Antibody Fv variants against a RelE/StbE family toxin

The target was a bacterial RelE/StbE family addiction module toxin.

Target sequence: MLIIESKRFTDELNSICDFIAKDSINRAIAFQQELKSKLDNIAFMPYLNRKSIKFNDENIRDFIFKGYVIPYLIDDDKIVILGIYKRNLWNK

Starting Fv, with its heavy chain (HC) and light chain (LC) each numbered sequentially: VH: EVQLVQSGAEVKKPGSSVKVSCKASGGTFSNFVISWVRQAPGQGLEWMGGIIPSSGLTNYAQKFQGRVTITADESTSTAYMELSSLRSEDTAVYYCARKPLWVYEGTELVISWGQGTLVTVSS VL: NFMLTQPHSVSESPGKTVTISCTRSSGSIGRKSVKWYQQRPGSAPTTVIYRNDERLSGVPDRFSGSIDSSSNSASLTISGLKTEDEADYYCQSKDDNGEYKVFGGGTKLTVL

Structure prediction before any mutation:
Amino acid sequence: MLIIESKRFTDELNSICDFIAKDSINRAIAFQQELKSKLDNIAFMPYLNRKSIKFNDENIRDFIFKGYVIPYLIDDDKIVILGIYKRNLWNK
Amino acid sequence: EVQLVQSGAEVKKPGSSVKVSCKASGGTFSNFVISWVRQAPGQGLEWMGGIIPSSGLTNYAQKFQGRVTITADESTSTAYMELSSLRSEDTAVYYCARKPLWVYEGTELVISWGQGTLVTVSS
Amino acid sequence: NFMLTQPHSVSESPGKTVTISCTRSSGSIGRKSVKWYQQRPGSAPTTVIYRNDERLSGVPDRFSGSIDSSSNSASLTISGLKTEDEADYYCQSKDDNGEYKVFGGGTKLTVL
């Protein structure tokens, strides 16, 4: 399977990483690297994660990572990473 | 362009194992999937399995489950396919192929194939 | 757990058009994308069609792919045939879960 990084996901991830980097640049880098490493596995097991509650579509799944929700669309040989959303609010 | 260079031809006895290598020349395996396909003489293509080198995650065709092991070493940009309990019907040319794992929207897709490795199983 | 059936051989003259069929034995052909591979004699396969009808970079526009749900088949069409098109052609698709890949039996194209 081919994983498509959407512009929306890239922009939202950059915003999250910028927020983390205000506290620690190394933590921001580690967050991004670990997230992409975990998402690689979707290419072989795209239906492993739960159906997206937000989109209510059998072909849209939610990956949960460190309190963030990463919805992705399964389109046969393509997987589109749609975005990344904070599940819980943090006060900083 | 990346070239996939495979190990040389091998002659094996029934019941033995073979390990074929596939090295990316001038490239890497990070952000790729490596697939293995074989072709018996005068026959069609047969998918054996694949690996995501960055995670080590594999999938195998059911026909080869229990006999095939696919591994990869990112530091050397080399993938391996090992087939055990060899039989005469395993005589084939074995190919590796490399496909991108992640792309941005609108990226052109490039798929590379190795030159093939002949494995002959005879007594 | 399915088969992809292709004609064993097809032939046609230079400049003409040929269509190679790929029929799926169970499940819907349109549910999983079909890929097409070309293999010239003595060479490794190359991918020519990636998703039913998407050509890879460098593949001439005279190569086209299509899906026919009514016959549960895919087709590779080559127009303006050239002698260099003489090769074996394979279709490929996935099982319904997307875990396993299956090739068709292959079609030998002869350009006479």
């Amino acid at each position: 399977m081919l994983i498509i990084e959407s512009k929306r996901f890239t922009d939202e991830l950059n915003s999250i990483c910028d927020f983390i980097a205000k506290d620690s640049i190394n933590r921001a880098i580690a967050f991004q690297q670990e997230l992409k490493s975990k998402l690689d596995n979707i290419a072989f097991m795209p239906y492993l994660n739960r159906k997206s509650i937000k989109f209510n579509d059998e072909n849209i799944r939610d990956f949960i990572f460190k309190g963030y929700v990463i919805p992705y669309l399964i389109d046969d040989d393509k997987i589109v990473i749609l975005g990344i959303y904070k599940r819980n609010l943090w006060n900083k | 362009e990346v070239q996939l260079v495979q190990s040389g031809a091998e002659v094996k006895k029934p019941g033995s194992s073979v390990k074929v290598s596939c090295k990316a020349s001038g490239g890497t395996f990070s952000n790729f999937v490596i697939s293995w396909v074989r072709q018996a003489p005068g026959q069609g293509l047969e998918w054996m399995g694949g690996i995501i080198p960055s995670s080590g995650l594999t999938n195998y065709a059911q026909k080869f489950q229990g006999r095939v092991t696919i591994t990869a070493d990112e530091s050397t940009s080399t993938a391996y396919m090992e087939l055990s309990s060899l039989r005469s019907e395993d005589t084939a040319v074995y190919y590796c192929a490399r496909k991108p794992l992640w792309v941005y929207e609108g990226t052109e897709l490039v798929i590379s194939w190795g030159q093939g490795t002949l494995v002959t199983v005879s007594s | 757990n399915f088969m992809l059936t292709q004609p064993h051989s097809v032939s046609e003259s230079p400049g003409k058009t040929v269509t190679i069929s790929c029929t799926r034995s169970s499940g819907s052909i349109g549910r999983k994308s079909v890929k097409w591979y070309q293999q010239r004699p003595g060479s490794a396969p190359t991918t020519v069609i990636y998703r039913n009808d998407e050509r890879l970079s460098g593949v001439p526009d005279r190569f086209s792919g299509s899906i026919d749900s009514s016959s549960n088949s895919a087709s590779l069409t080559i127009s303006g045939l050239k002698t260099e098109d003489e090769a074996d052609y394979y279709c490929q698709s996935k099982d319904d879960n997307g875990e396993y890949k299956v090739f068709g039996g292959g079609t030998k194209l002869t350009v006479l």

All structures and effects on binding described here came from computational prediction, and none was measured at the bench.

1. HC Trp102→Leu, in CDR-H3, was predicted to weaken binding relative to the starting design, which remained the incumbent. Neither Fv could be placed reliably on the target, so no particular contact explained the result. Leucine kept the position hydrophobic but gave up the broad indole ring and its hydrogen bond donor.

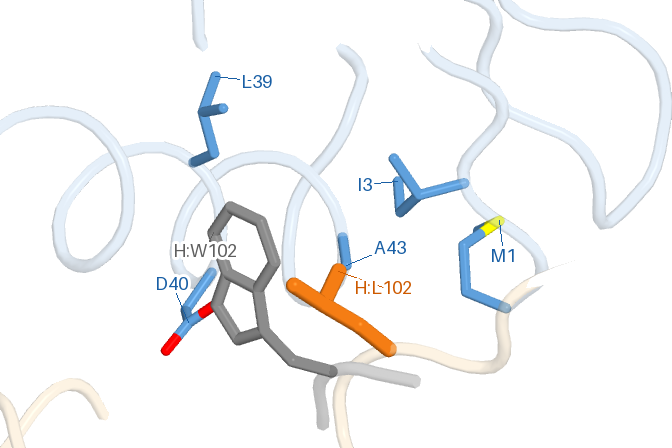
HC Trp102→Leu, with the old binder laid onto the new pose, the old side chain in gray, the new one in orange, and target Met1, Ile3, Leu39, Asp40 and Ala43 in blue. Only one of the repeated predictions is pictured each time, with dashes for its possible hydrogen bonds; the text follows the consensus of the predictions, so the two can differ.

2. HC Ser55→Leu, in CDR-H2, weakened predicted binding and was dropped. The binding geometry was uncertain both before and after. A small hydroxyl side chain had become a larger, greasy one, so either the added bulk or the lost polarity could have been responsible.

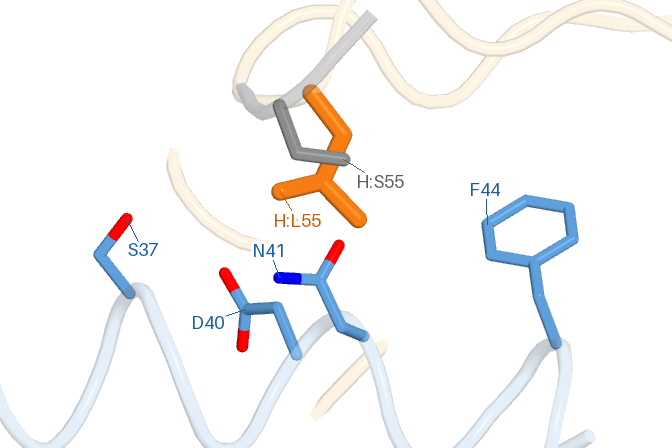
HC Ser55→Leu beside target Ser37, Asp40, Asn41 and Phe44.

3. With HC Ser54→Tyr, one position earlier in the same loop, binding was predicted to weaken. This candidate also lacked a trustworthy pose, leaving only the inference that a large, neutral aromatic ring did not suit the site.

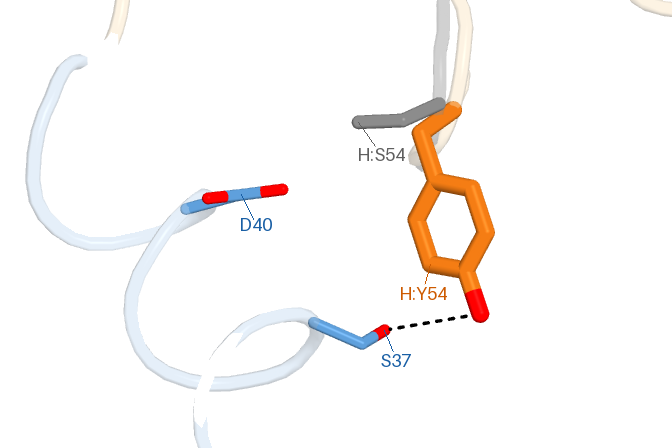
HC Ser54→Tyr with target Ser37 and Asp40.

4. HC Trp102→Asn was predicted to weaken binding, again with no dependable contacts to interpret. A hydrophobic and a polar replacement had now both fallen behind tryptophan. Since both were smaller and nonaromatic, the size or shape of the ring probably mattered.

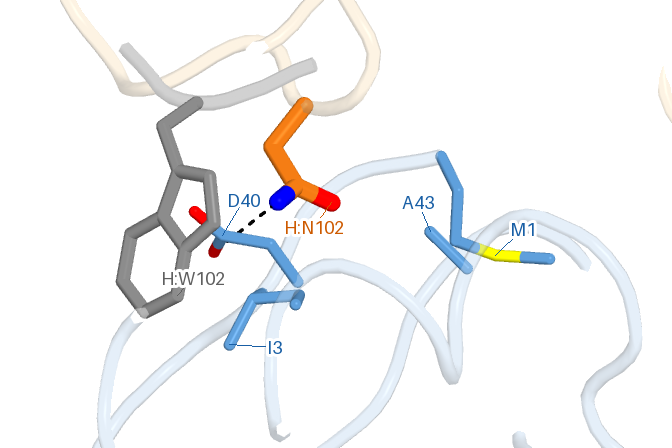
HC Trp102→Asn, with the old binder superimposed on the new pose, near target Met1, Ile3, Asp40 and Ala43.

5. HC Leu101→Ile, in CDR-H3, left predicted binding about the same, and the starting design stayed the incumbent. Moving the branch point preserved the side chain's size and hydrophobicity, which fitted a neutral result, although the pose remained unresolved.

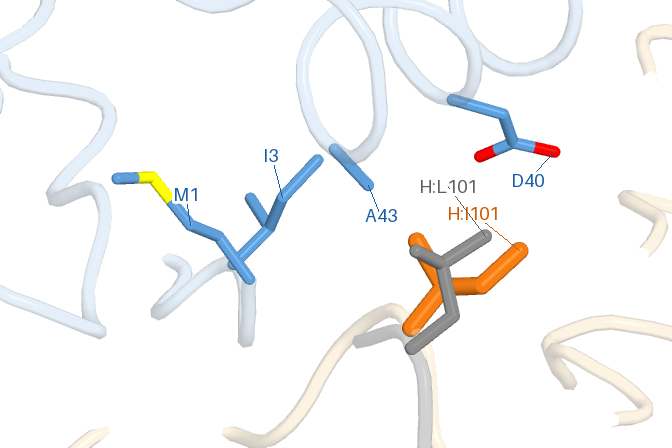
HC Leu101→Ile alongside target Met1, Ile3, Asp40 and Ala43.

6. HC Ser54→Arg was predicted to strengthen binding greatly, and this candidate became the incumbent. Where the serine version had no reliable placement, the arginine formed a salt bridge with Asp40 on a target helix. Tyrosine had been unfavorable here, so size alone seemed insufficient. More likely, a positive charge on a long, flexible side chain reached the carboxylate and helped anchor the Fv.

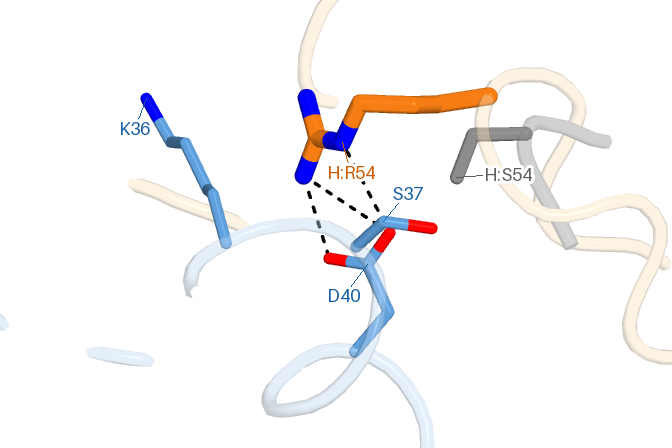
HC Ser54→Arg with target Lys36, Ser37 and Asp40.

7. For HC Ile52→Phe, in CDR-H2, the prediction was weaker binding than the new incumbent's. Isoleucine had rested against target Asp40 and Phe44, whereas phenylalanine only grazed those residues and Ala43. HC Val33 and Asn59 also lost their packing against target Phe44. The larger ring apparently disturbed the fit around that residue, and new CDR-H3 contacts with target Ile4 and Glu5 did not compensate.

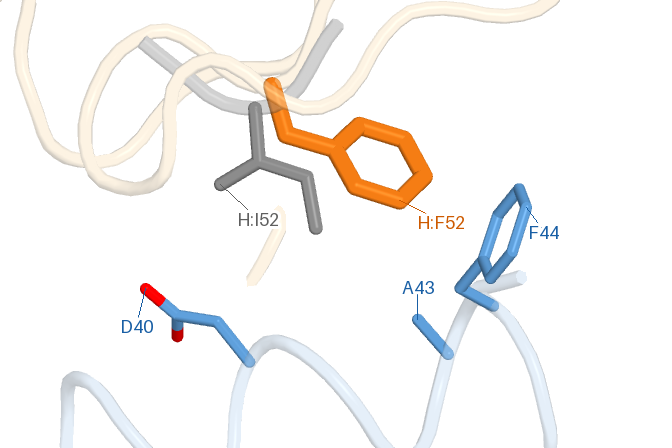
HC Ile52→Phe near target Asp40, Ala43 and Phe44.

8. HC Ser55→Tyr was predicted to weaken binding sharply. Serine had made only glancing contact with target Ser37 and Asp40, yet with tyrosine the complex could no longer be modelled with confidence. Together with the leucine result, this suggested that the position had little room for a bulky side chain.

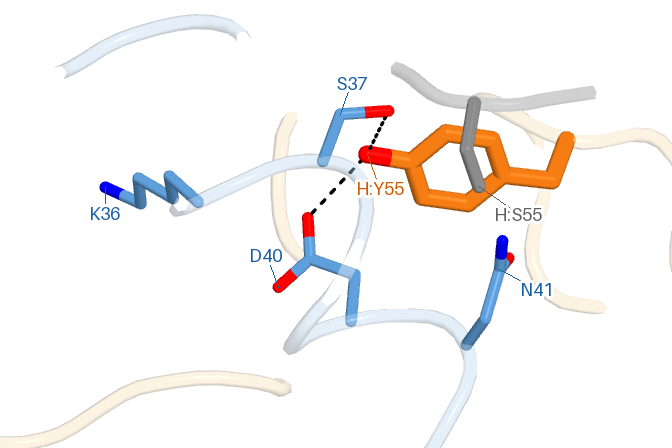
HC Ser55→Tyr beside target Lys36, Ser37, Asp40 and Asn41.

9. LC Lys32→Arg, in CDR-L1, strengthened predicted binding and was carried forward. Lysine had simply leaned against target Asp76. Arginine packed against target Met1 and hydrogen bonded to target Tyr47 and the Asp76 backbone. Neighboring LC Arg31 also gained a hydrogen bond to target Tyr47, while LC Arg51 stopped packing against target Lys78. With the charge unchanged, the benefit plausibly came from the guanidinium group's ability to donate hydrogen bonds in several directions.

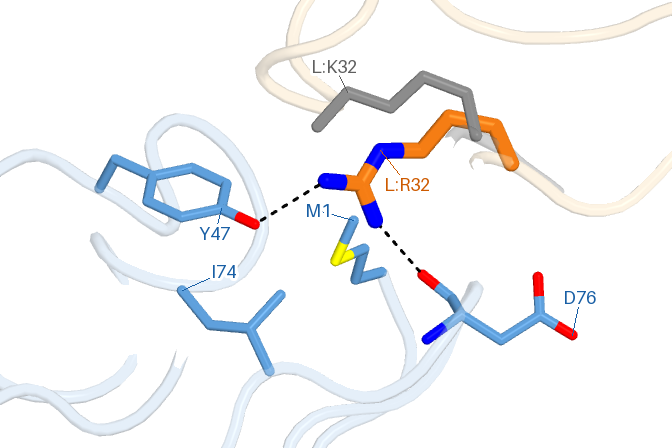
LC Lys32→Arg with target Met1, Tyr47, Ile74 and Asp76.

10. LC Arg51→Asn, in CDR-L2, was predicted to weaken binding. It removed a positive charge close to target Lys78, but the short asparagine scarcely reached that residue or target Asp76. LC Arg31 lost its bond to target Tyr47, and LC Arg32 lost its contacts with target Met1 and Asp76. Those losses may have outweighed both the relief of repulsion and the new contacts of HC Glu105 with target Ile4 and Glu5.

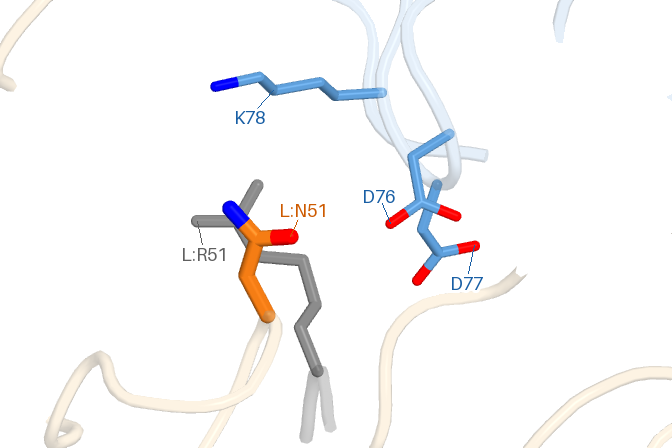
LC Arg51→Asn near target Asp76, Asp77 and Lys78.

11. Adding one carbon through HC Val103→Ile weakened computed binding. Isoleucine kept this CDR-H3 position's packing against target Leu2 and its backbone hydrogen bonds with target Ile3 and Glu5, and it added packing against target Ile4. The cost may have lain in the light chain. Although LC Arg51 gained a salt bridge with target Asp75, LC Arg31, Arg32 and Glu99 lost contacts with target Tyr47, Met1 and Met45, respectively.

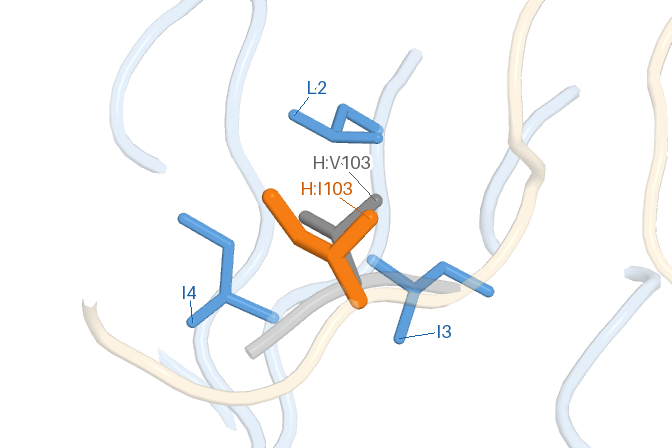
HC Val103→Ile alongside target Leu2, Ile3 and Ile4.

12. HC Pro100→Arg, in CDR-H3, made no appreciable difference to predicted binding, so proline stayed. Both residues merely brushed target Leu2, and the only gain was HC Glu105 packing against target Ile4. Tolerance of such different chemistry suggested that this side chain contributed little to the interface.

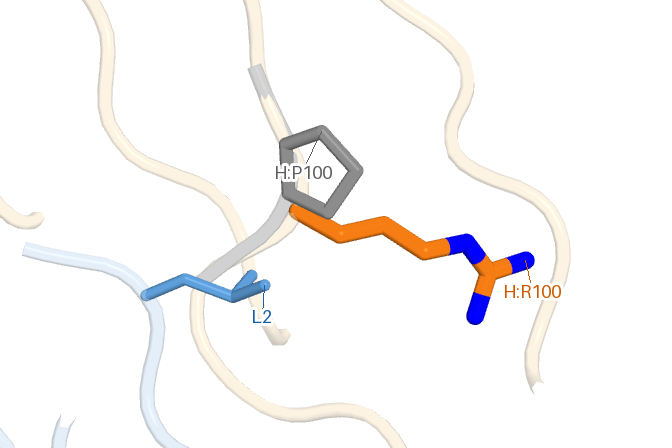
HC Pro100→Arg with target Leu2.

13. After HC Ile51→Tyr, in CDR-H2, binding was predicted to weaken. Isoleucine's faint contact with target Phe44 disappeared, and tyrosine found no consistent partner. HC Glu105 picked up contacts along target Glu5, Ser6 and Lys7, while LC Arg31 lost target Tyr47 and LC Arg32 lost target Met1 and Asp76. Such distant changes hinted that the ring had shifted how the whole Fv sat.

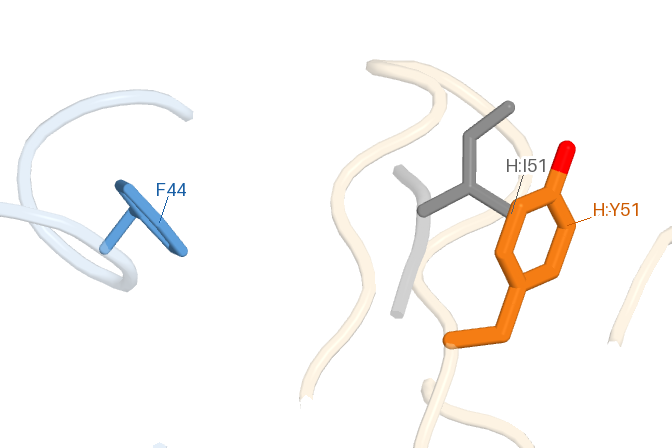
HC Ile51→Tyr with target Phe44.

14. The charge reversal LC Arg32→Asp was predicted to weaken binding. Aspartate still packed and hydrogen bonded with target Asp76, but it lacked arginine's contacts with target Met1 and Tyr47 and put a negative charge near target Asp75. The salt bridge from LC Lys94 to target Asp77 was among the other losses, though LC Tyr50 gained contacts. An acid appeared poorly matched to this acidic stretch.

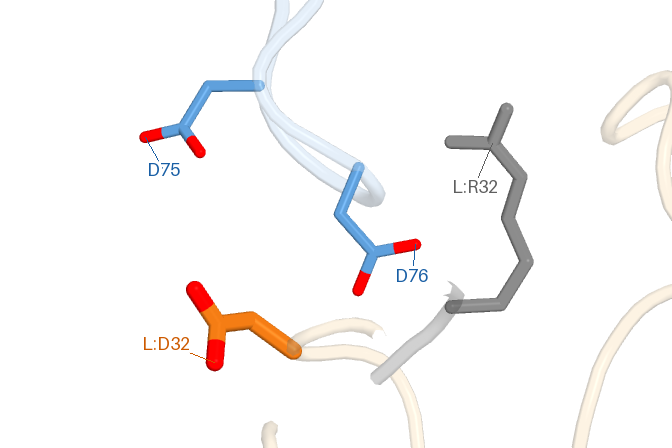
LC Arg32→Asp, with the old binder overlaid on the new pose, beside target Asp75 and Asp76.

15. LC Arg51→Phe left predicted binding essentially unchanged and was not kept. In place of a like charge near target Lys78, the ring packed against target Leu2, Asp77 and Lys78. LC Glu54 gained a salt bridge to that lysine, while LC Glu99 lost its packing on target Met45. Read alongside asparagine, this suggested that filling the space mattered more here than charge.

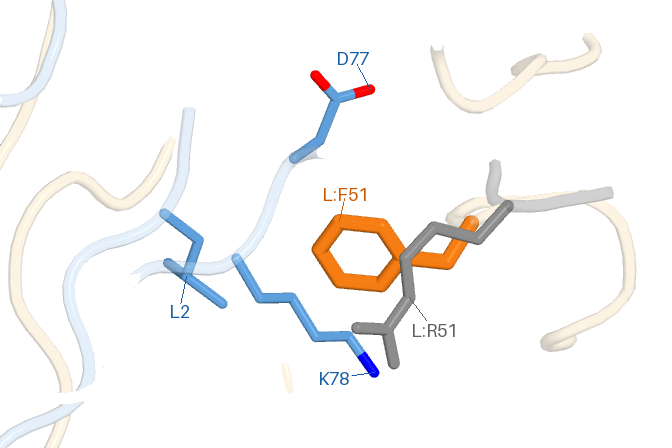
LC Arg51→Phe near target Leu2, Asp77 and Lys78.

16. LC Arg32→Gln weakened modelled binding. Glutamine only skimmed target Met1 and Asp76 and made neither of arginine's hydrogen bonds, and extra packing elsewhere against target Ile4 and Lys78 did not make up for that. With lysine, aspartate and glutamine all behind it, arginine seemed to offer a useful combination of reach, charge and donor geometry.

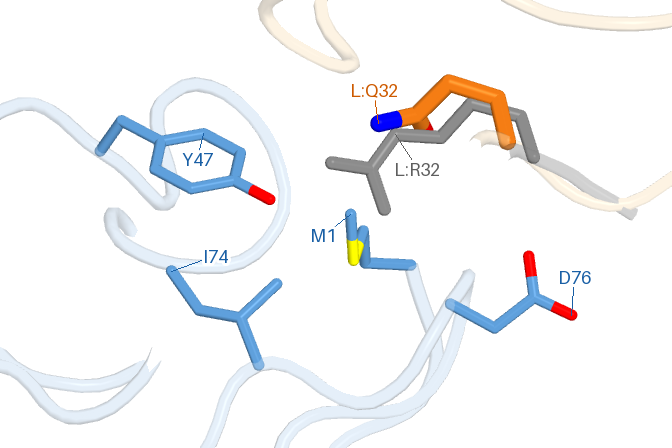
LC Arg32→Gln with target Met1, Tyr47, Ile74 and Asp76.

17. HC Leu57→Ala, in CDR-H2, was predicted to strengthen binding, making this candidate the incumbent. Leucine had lain against target Asn41 and Phe44, and alanine retained only the Phe44 contact. The contacts alone did not explain the gain, though the smaller side chain may have eased crowding against the helix.

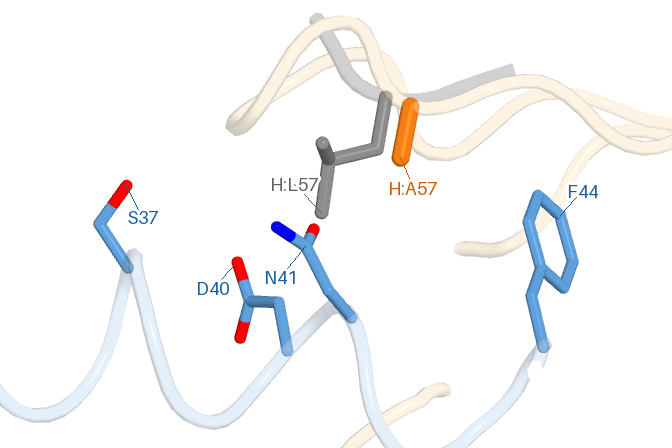
HC Leu57→Ala beside target Ser37, Asp40, Asn41 and Phe44.

18. HC Gly50→Val, at the start of CDR-H2, was predicted to weaken binding. Glycine had lightly touched target Phe44, whereas valine made no lasting target contact. HC Val33, Ile52 and Ser55 lost contacts with target Phe44, Asp40 and Asn41, respectively, although CDR-H3 gained some near the target's N terminus. Adding a branched side chain where there had been none probably displaced the loop from the helix.

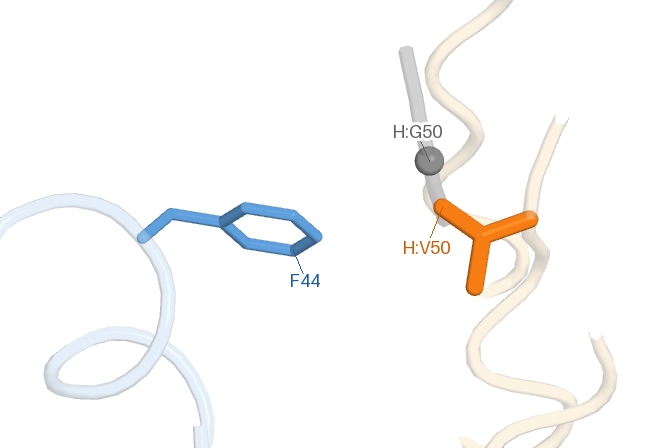
HC Gly50→Val with target Phe44.

The best design overall was candidate 17, carrying HC Ser54→Arg/HC Leu57→Ala/LC Lys32→Arg. It was predicted to bind far more strongly than the starting Fv, and its interface was modelled with confidence.

Its sequence: VH: EVQLVQSGAEVKKPGSSVKVSCKASGGTFSNFVISWVRQAPGQGLEWMGGIIPRSGATNYAQKFQGRVTITADESTSTAYMELSSLRSEDTAVYYCARKPLWVYEGTELVISWGQGTLVTVSS VL: NFMLTQPHSVSESPGKTVTISCTRSSGSIGRRSVKWYQQRPGSAPTTVIYRNDERLSGVPDRFSGSIDSSSNSASLTISGLKTEDEADYYCQSKDDNGEYKVFGGGTKLTVL

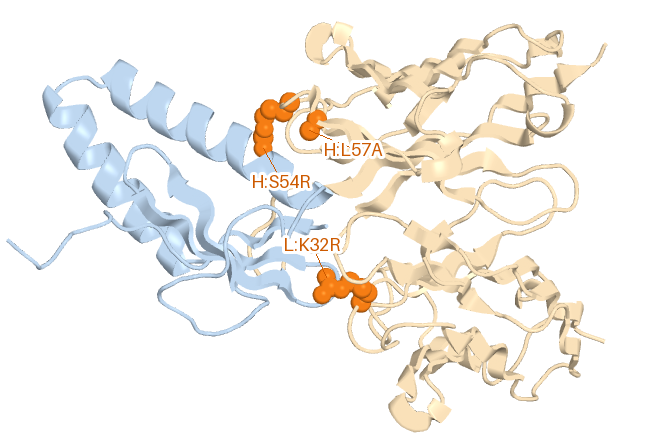
The whole final complex, with the target in pale blue, the binder in pale orange and the side chains that differ from the start as orange spheres.

Against the target's helix, the predictions favored a closely fitting CDR-H2 with one well-placed positive charge. Arginine at HC 54 paired with target Asp40 and gave the largest predicted gain. Compact side chains suited the surroundings: HC Val33, Ile52, Ala57 and Asn59 gathered around target Phe44, and HC Ser55 hydrogen bonded to target Asn41.

Along the target's N-terminal strand, the favored design used the backbone of HC Leu101 and Val103 to hydrogen bond with target Ile3, with HC Val103 also bonding to target Glu5. HC Val103 and Leu109 covered target Leu2, and HC Tyr104 lay against target Glu5. Tryptophan was preferred at HC 102, where it packed among target Ile3, Glu5, Lys36, Leu39 and Ile81 and hydrogen bonded to target Asp40.

At the target's loops, the predictions favored basic hydrogen bond donors. LC Arg32 linked target Met1, Tyr47 and Asp76, LC Arg31 also bonded to target Tyr47, and LC Lys35 and Lys94 formed salt bridges with target Asp77. LC 51 did better with a large side chain, either arginine or phenylalanine, than with asparagine.

The predictions argued against added bulk at HC 50, 51, 52, 55, 57 and 103, smaller residues at HC 102, and giving up arginine at HC 54 or LC 32. They also disfavored gaining contacts along the target's strand at the expense of the fit around target Phe44 or the CDR-L1 hydrogen bonds.